# Nanobody variants against a PemK/MazF family toxin

The target is a type II toxin-antitoxin system PemK/MazF family toxin from Actinomycetes.

Target sequence: MRRGEIWTVLADGYARKPRPVVVVQNDEIEGFDSTVVCLMISFTSDDMTTRVKVPPTAQNGLIKISWVMTEKILAVHTSALGQRIGILEDDVMRQVEKKLAHVLAL

Starting nanobody, numbered sequentially along the chain: EVQLLESGGGEVQPGGSLRLSCAASGFTFSNYAMSWYRQAPGKQREWVSTISDDGTTLYAESVKGRFTISRDNAKNTLYLQMSSLRAEDTAVYYCAKIREDIYFGNKNESFYDYWGQGTLVTVKP

In silico complex, binder last:
Amino acid sequence: MRRGEIWTVLADGYARKPRPVVVVQNDEIEGFDSTVVCLMISFTSDDMTTRVKVPPTAQNGLIKISWVMTEKILAVHTSALGQRIGILEDDVMRQVEKKLAHVLAL
Amino acid sequence: EVQLLESGGGEVQPGGSLRLSCAASGFTFSNYAMSWYRQAPGKQREWVSTISDDGTTLYAESVKGRFTISRDNAKNTLYLQMSSLRAEDTAVYYCAKIREDIYFGNKNESFYDYWGQGTLVTVKP
């Protein structure tokens, strides 16, 4: 898996519904059995400063307008990642990077 | 019981046009994204186009500009208008229904829970 890829993950709990996450870990970081992701959702307020709107495309594999939640950062074990959905466009990923820097006060 | 019934396939000359239909029943059609897939002889099934529940349309690069996906929610029917047909468009065309609560996976067959029987499109050499 590479930075910018969208993967399915099963969240904690009872439902086996796949949930999308975007990989944000630097590809130069190797040797771990986990990666750092941001959660995605299909509903949010347009006023959320920490969220990046993602229009659906054939490349990214989404079928509704979605958002990357840069405030919802987590590490996931690679065994918890299911299927690759697609990859974010470069311009969208640059926006995600900018929001992550803000969220982390960098 | 969910049913998807494709129709409108047939033989056509290169450069010709066909309109495929998929009659849907057994679910609330307007709540789900719908897709067309196709399978040429000896090849894996490939994604062609998706229309979301809100009407957003997506196309594979190989068909963009030539095919138009649409839906009529009052008639529970999915359509694929195909134009400028080429020999490589020869395939069995399937309609497919997305699984509940999925907003991704336009290319991933595992995110579709019901499929039609298919309709054959043959573009003559």
């Amino acid at each position: 898996m590479r930075r910018g890829e969208i993967w399915t993950v099963l969240a904690d709990g009872y439902a086996r519904k796949p949930r999308p996450v975007v990989v944000v870990q630097n590809d130069e970081i190797e040797g771990f059995d986990s990666t750092v992701v941001c959660l995605m959702i299909s509903f949010t307020s347009d006023d959320m400063t920490t969220r990046v709107k993602v229009p659906p495309t054939a490349q990214n594999g989404l079928i509704k307008i979605s958002w990357v939640m840069t405030e919802k950062i987590l590490a996931v074990h690679t065994s918890a990642l299911g299927q690759r959905i697609g990859i974010l466009e470069d311009d969208v990923m640059r926006q995600v990077e900018k929001k992550l820097a803000h969220v982390l006060a960098l | 019981e969910v049913q998807l019934l494709e129709s409108g396939g047939g033989e056509v000359q290169p450069g010709g046009s066909l309109r495929l239909s998929c009659a849907a029943s057994g679910f609330t059609f307007s709540n789900y994204a719908m897709s067309w897939y196709r399978q040429a002889p000896g090849k894996q099934r490939e994604w062609v186009s998706t229309i979301s529940d809100d009407g957003t349309t997506l196309y594979a690069e190989s068909v963009k500009g030539r095919f138009t996906i649409s839906r009529d929610n009052a008639k529970n029917t999915l359509y694929l208008q195909m134009s400028s047909l080429r020999a490589e468009d020869t395939a069995v065309y399937y309609c497919a229904k997305i699984r509940e609560d999925i907003y991704f996976g336009n290319k991933n067959e595992s995110f579709y829970d019901y499929w039609g029987q298919g309709t054959l499109v043959t573009v003559k050499p």

Nothing here is measured: all structures and effects on binding are computed predictions.

## 1. Y to E at position 103

In the binder's CDR3, Y103 rests against target P20, I41, S42, K64 and S66 and hydrogen-bonds to the backbones of M40 and I63. Should glutamate be adopted, the target is predicted to be held more weakly. No reliable binding geometry emerges, so the lost ring contacts are only a possible cause.

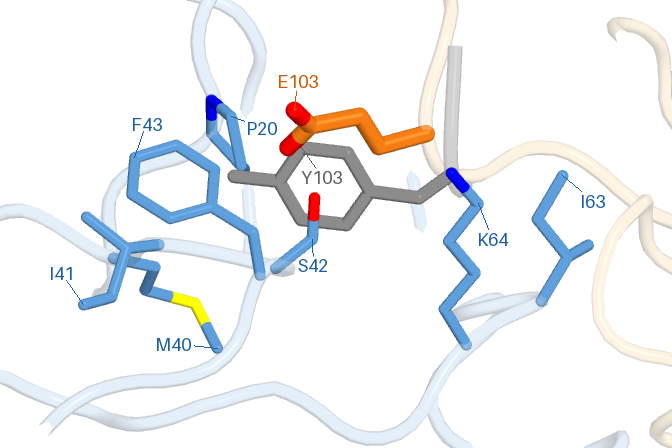
Y to E at position 103, with the old side chain gray, the new one orange, and target residues including P20, I41 and K64 blue. Dashes in these pictures mark polar contacts in a single prediction; the text goes by what most predictions agree on, which may be fewer bonds.

## 2. N to R at position 106

N106 in CDR3 touches target G61, and their backbones share a hydrogen bond. The takeaway for arginine is that predicted binding deteriorates sharply. The variant cannot be placed with certainty; perhaps a long, charged side chain fits poorly against this target loop.

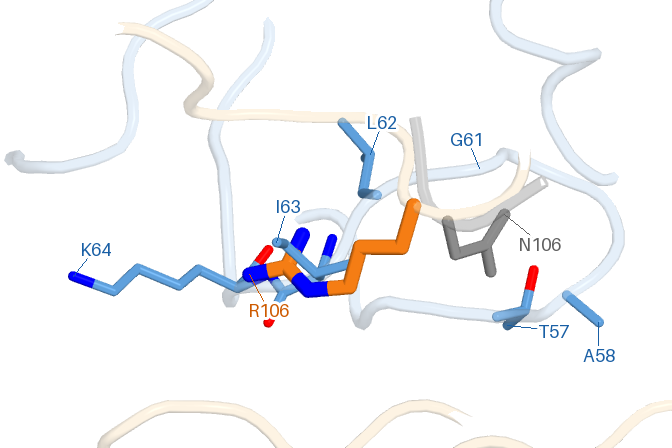
N to R at position 106, overlaid on the incumbent's pose near target G61, L62 and I63.

## 3. F to M at position 104

F104 in CDR3 sits in a largely hydrophobic patch formed by target T8, P18, P20, L62 and I85. Next to the incumbent, the best design so far, the methionine variant is predicted to bind far worse. Its contacts are uncertain, but a flexible chain may cover this patch less well than a flat ring.

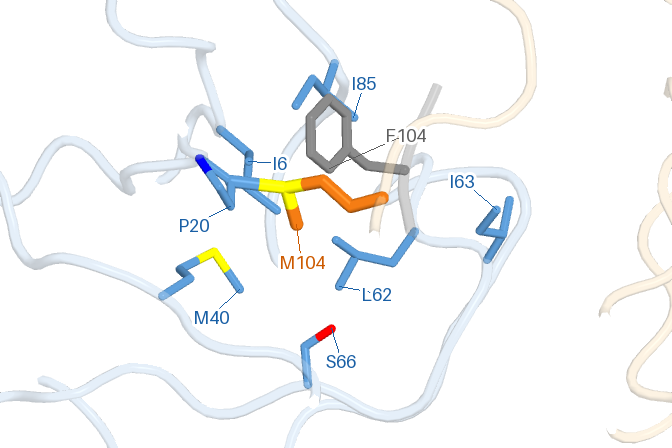
F to M at position 104, with target P20, L62 and I85.

## 4. Y to A at position 103

Alanine removes the binder's ring from beside target P20, I41, S42, K64 and S66. Once it is in the sequence, affinity is expected to be much lower. No dependable pose results. A methyl group plausibly offers too little, having neither tyrosine's surface nor a polar end.

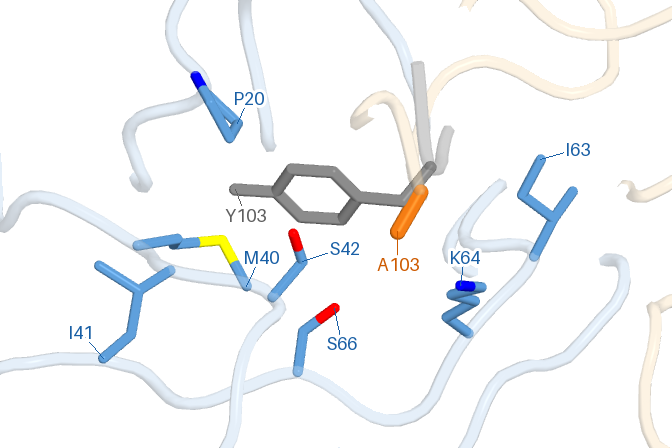
Y to A at position 103, with target P20, I41, S42 and K64.

## 5. F to W at position 104

This mutation enlarges the binder's ring against target T8, P18, P20, L62 and I85. The variant's modelled grip is about as tight as before, and the incumbent stays. Tryptophan meets the same residues, although binder N106 loses its backbone hydrogen bond to target G61. Taken with methionine, this suggests that the patch prefers an aromatic ring.

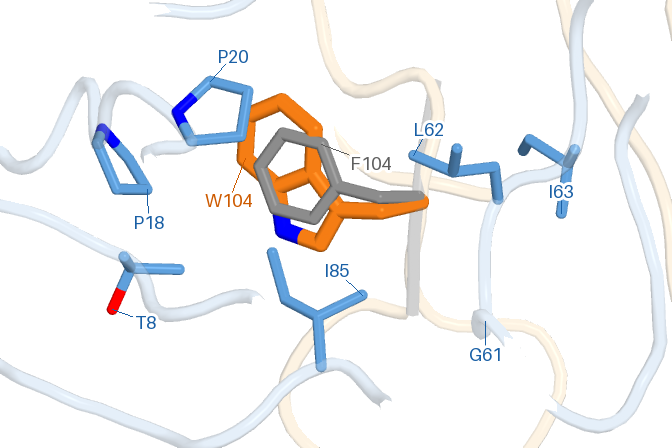
F to W at position 104, with target T8, P18, P20, L62 and I85.

## 6. L to W at position 58

L58 in CDR2 lies against target loop residues P56 and T57. With the incumbent as the baseline, tryptophan greatly lowers predicted affinity. The complex has no trustworthy arrangement, possibly because the indole is too bulky here.

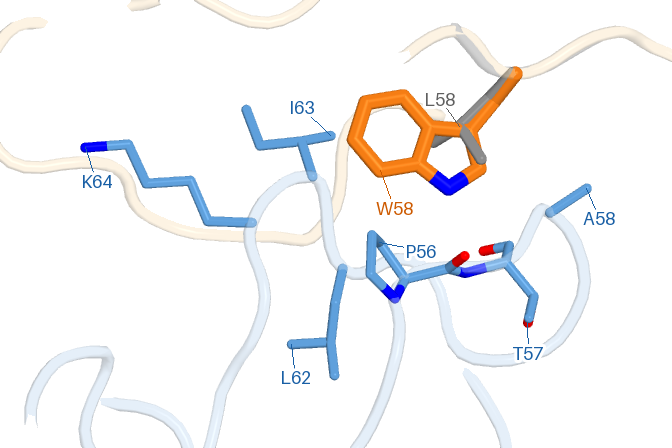
L to W at position 58, overlaid on the incumbent's pose near target P56 and T57.

## 7. I to W at position 98

I98 in CDR3 makes a hydrophobic contact with target I63. Should tryptophan be adopted, the target is expected to be held far more weakly. The new contacts cannot be assigned. Since both side chains are hydrophobic, size or shape is the likelier problem.

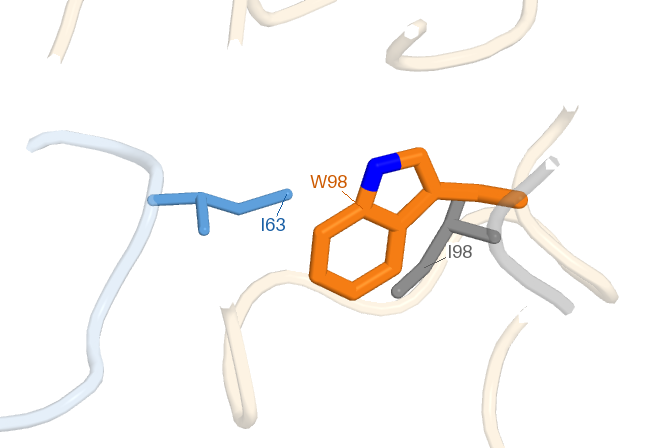
I to W at position 98, with target I63.

## 8. G to D at position 105

G105 in CDR3 forms a backbone-to-backbone hydrogen bond with target G61. For aspartate, the takeaway is a steep deterioration in computed binding. The pose is unresolved, but the close approach of the backbones may depend on glycine's small size and flexibility.

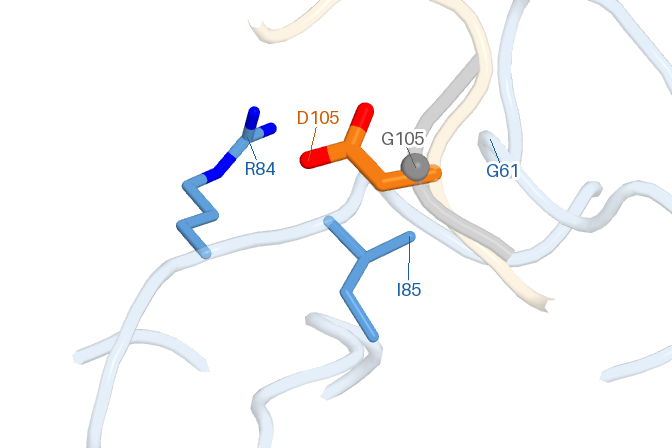
G to D at position 105, with target G61, R84 and I85.

## 9. Y to D at position 103

The binder's tyrosine still contacts target P20, I41, S42, K64 and S66, plus the M40 and I63 backbones. Next to the incumbent, the aspartate variant is predicted to bind about equally well, and it is not kept. D103 trades those contacts for a hydrogen bond to target S42, while binder F104 loses touch with target L62. The new bond may compensate in a way that alanine and the longer glutamate cannot, though the contacts do not fully explain the tie.

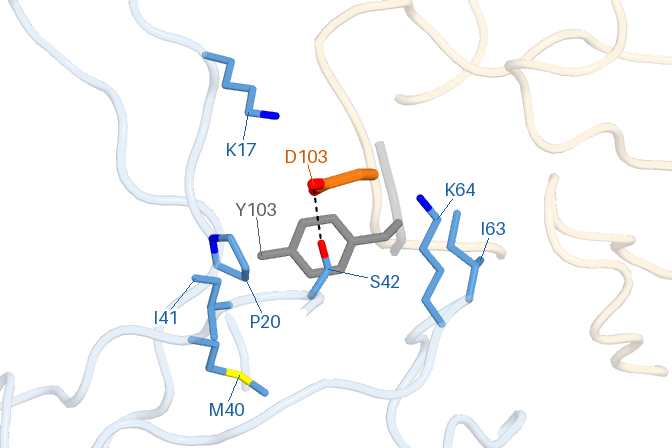
Y to D at position 103, with target I41, S42 and K64.

## 10. N to T at position 108

N108 in CDR3 hydrogen-bonds to target Q83. Once threonine is in the sequence, predicted affinity is higher, and this variant becomes the incumbent.

T108 only grazes target Q83 and I85, but binder F111 now reaches I85. Binder I98 loses its contact with target I63, and binder Y103 and N106 lose their hydrogen bonds to target M40 and G61, respectively. The added hydrophobic contact may help, but these changes do not clearly account for the gain.

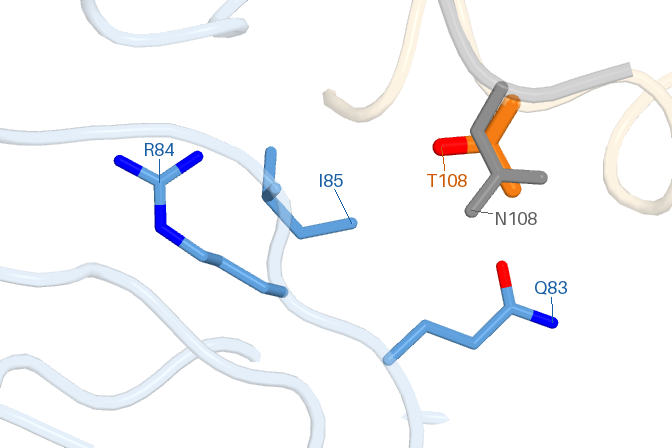
N to T at position 108, with target Q83, R84 and I85.

## 11. T to N at position 56

T56 in CDR2 brushes target P56 and I63. The asparagine variant's predicted grip is about the same as before, so threonine stays. N56 touches the same residues just as lightly, which probably explains why this polar swap matters little.

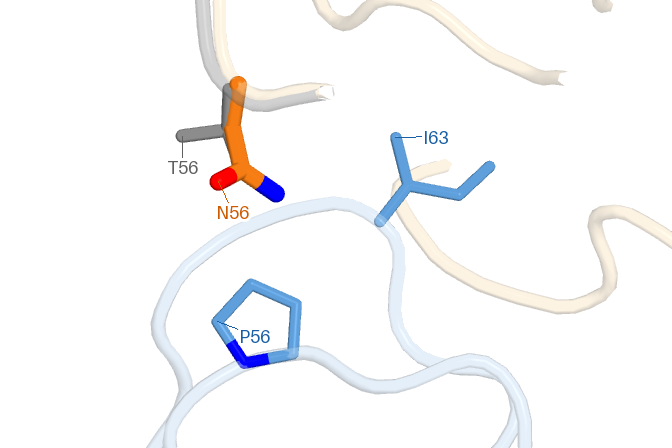
T to N at position 56, with target P56 and I63.

## 12. Y to E at position 103

In the binder carrying T108, Y103 touches target P20, I41, S42 and K64 and shares a backbone hydrogen bond with I63. Against this baseline, glutamate lowers computed affinity by a wide margin. Again no clear pose emerges; glutamate may give up the ring's packing without matching aspartate's fit to target S42.

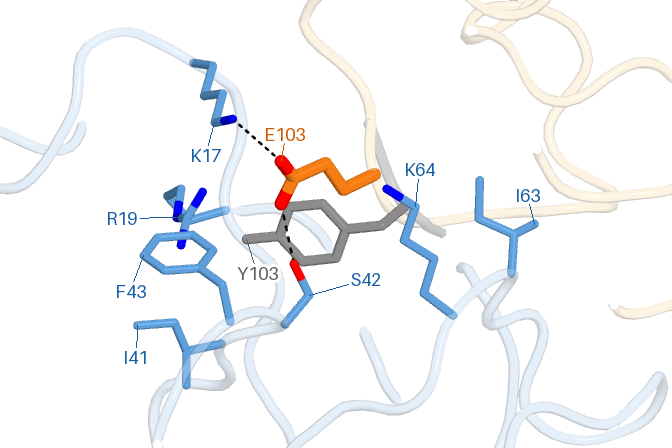
Y to E at position 103 in the T108 binder, with target I41, S42 and K64.

## 13. G to K at position 105

Binder G105 still pairs its backbone with that of target G61. Should lysine be adopted, the modelled hold on the target is far weaker. Its placement is uncertain. With both charges disfavored, limited room or backbone strain seems a better explanation than the sign of the charge.

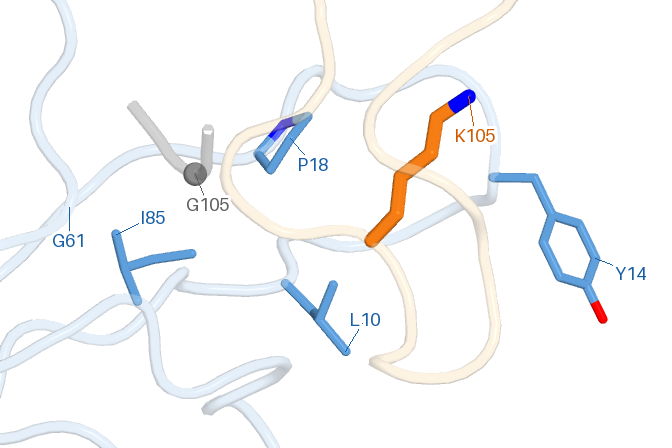
G to K at position 105, overlaid on the incumbent's pose near target P18, G61 and I85.

## 14. T to Y at position 108

Binder T108 makes only glancing contact with target Q83 and I85. The takeaway for tyrosine is that predicted binding improves, and the mutation is carried forward.

Y108 lies along target Q83, R84 and I85 and hydrogen-bonds to the R84 backbone. Binder Y103 regains its hydrogen bond to target M40 and its contact with S66. At target A58, binder W47 loses its contact and binder K107 its hydrogen bond. The ring likely helps by covering a surface that threonine hardly reaches.

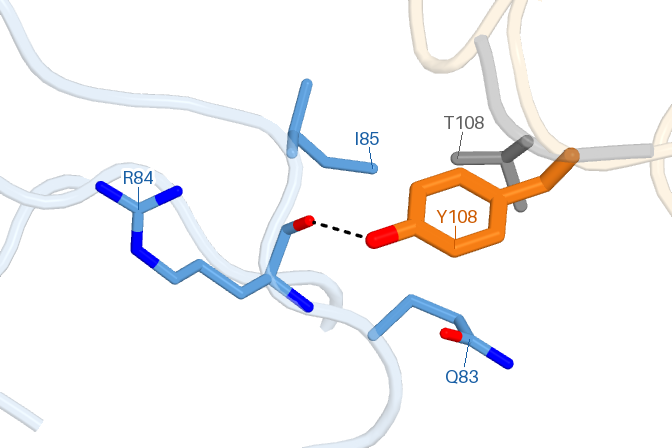
T to Y at position 108, with target Q83, R84 and I85.

## 15. N to P at position 106

Binder N106 now leans on target I63, without its earlier backbone hydrogen bond to G61. Next to the incumbent, the proline variant is predicted to bind better and takes its place. P106 touches both G61 and I63. Unlike arginine, its compact ring may fit snugly and stiffen CDR3, and its lack of a backbone NH probably costs little with that bond already gone.

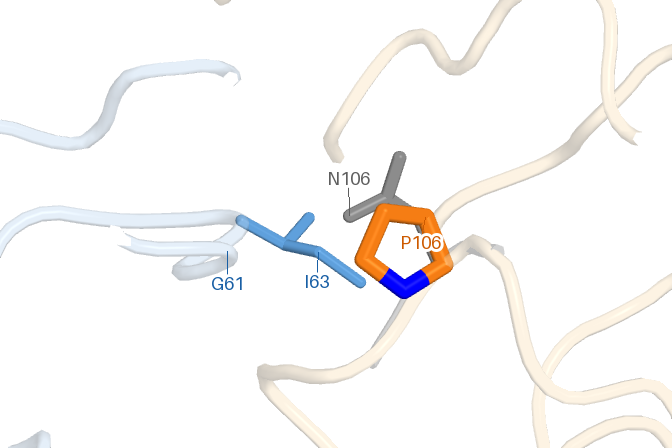
N to P at position 106, with target G61 and I63.

## 16. Y to I at position 103

The incumbent's Y103 contacts target P20, I41, S42 and K64, with a backbone hydrogen bond to I63. Once isoleucine is in the sequence, expected affinity is far lower, so tyrosine stays. I103 retains S42, K64 and the backbone bond but loses P20 and I41. It seems to offer neither tyrosine's reach nor aspartate's polar alternative.

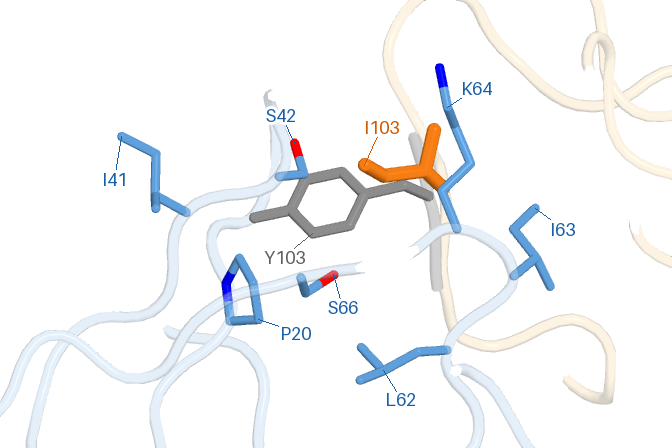
Y to I at position 103, with target P20, I41, S42 and K64.

## The best design and what the predictions favor

The best design carries N to P at position 106 and N to Y at position 108. It is predicted to bind far better than the start, with a confidently modelled interface.

Final sequence: EVQLLESGGGEVQPGGSLRLSCAASGFTFSNYAMSWYRQAPGKQREWVSTISDDGTTLYAESVKGRFTISRDNAKNTLYLQMSSLRAEDTAVYYCAKIREDIYFGPKYESFYDYWGQGTLVTVKP

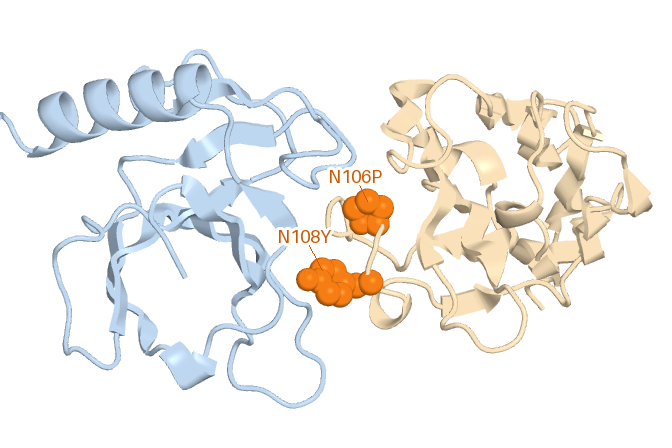
The whole final complex, with the target pale blue, the binder pale orange and side chains that differ from the start as orange spheres.

The predictions favor an interface carried by CDR3. They prefer an aromatic ring at binder position 104 for the hydrophobic patch, glycine at 105 and proline at 106 against the target's G61 loop, and tyrosine at 108 along target Q83 to I85. Tyrosine also suits position 103, where aspartate is the only substitute tried that keeps pace, in the starting background. In the final model, binder D101 also forms a salt bridge with target K17, and binder F111 touches target P18 and I85, though neither position is varied.

The predictions disfavor alanine, glutamate or isoleucine at binder position 103, methionine at 104, aspartate or lysine at 105, arginine at 106, and bulky tryptophan in place of the aliphatic residues at 58 and 98.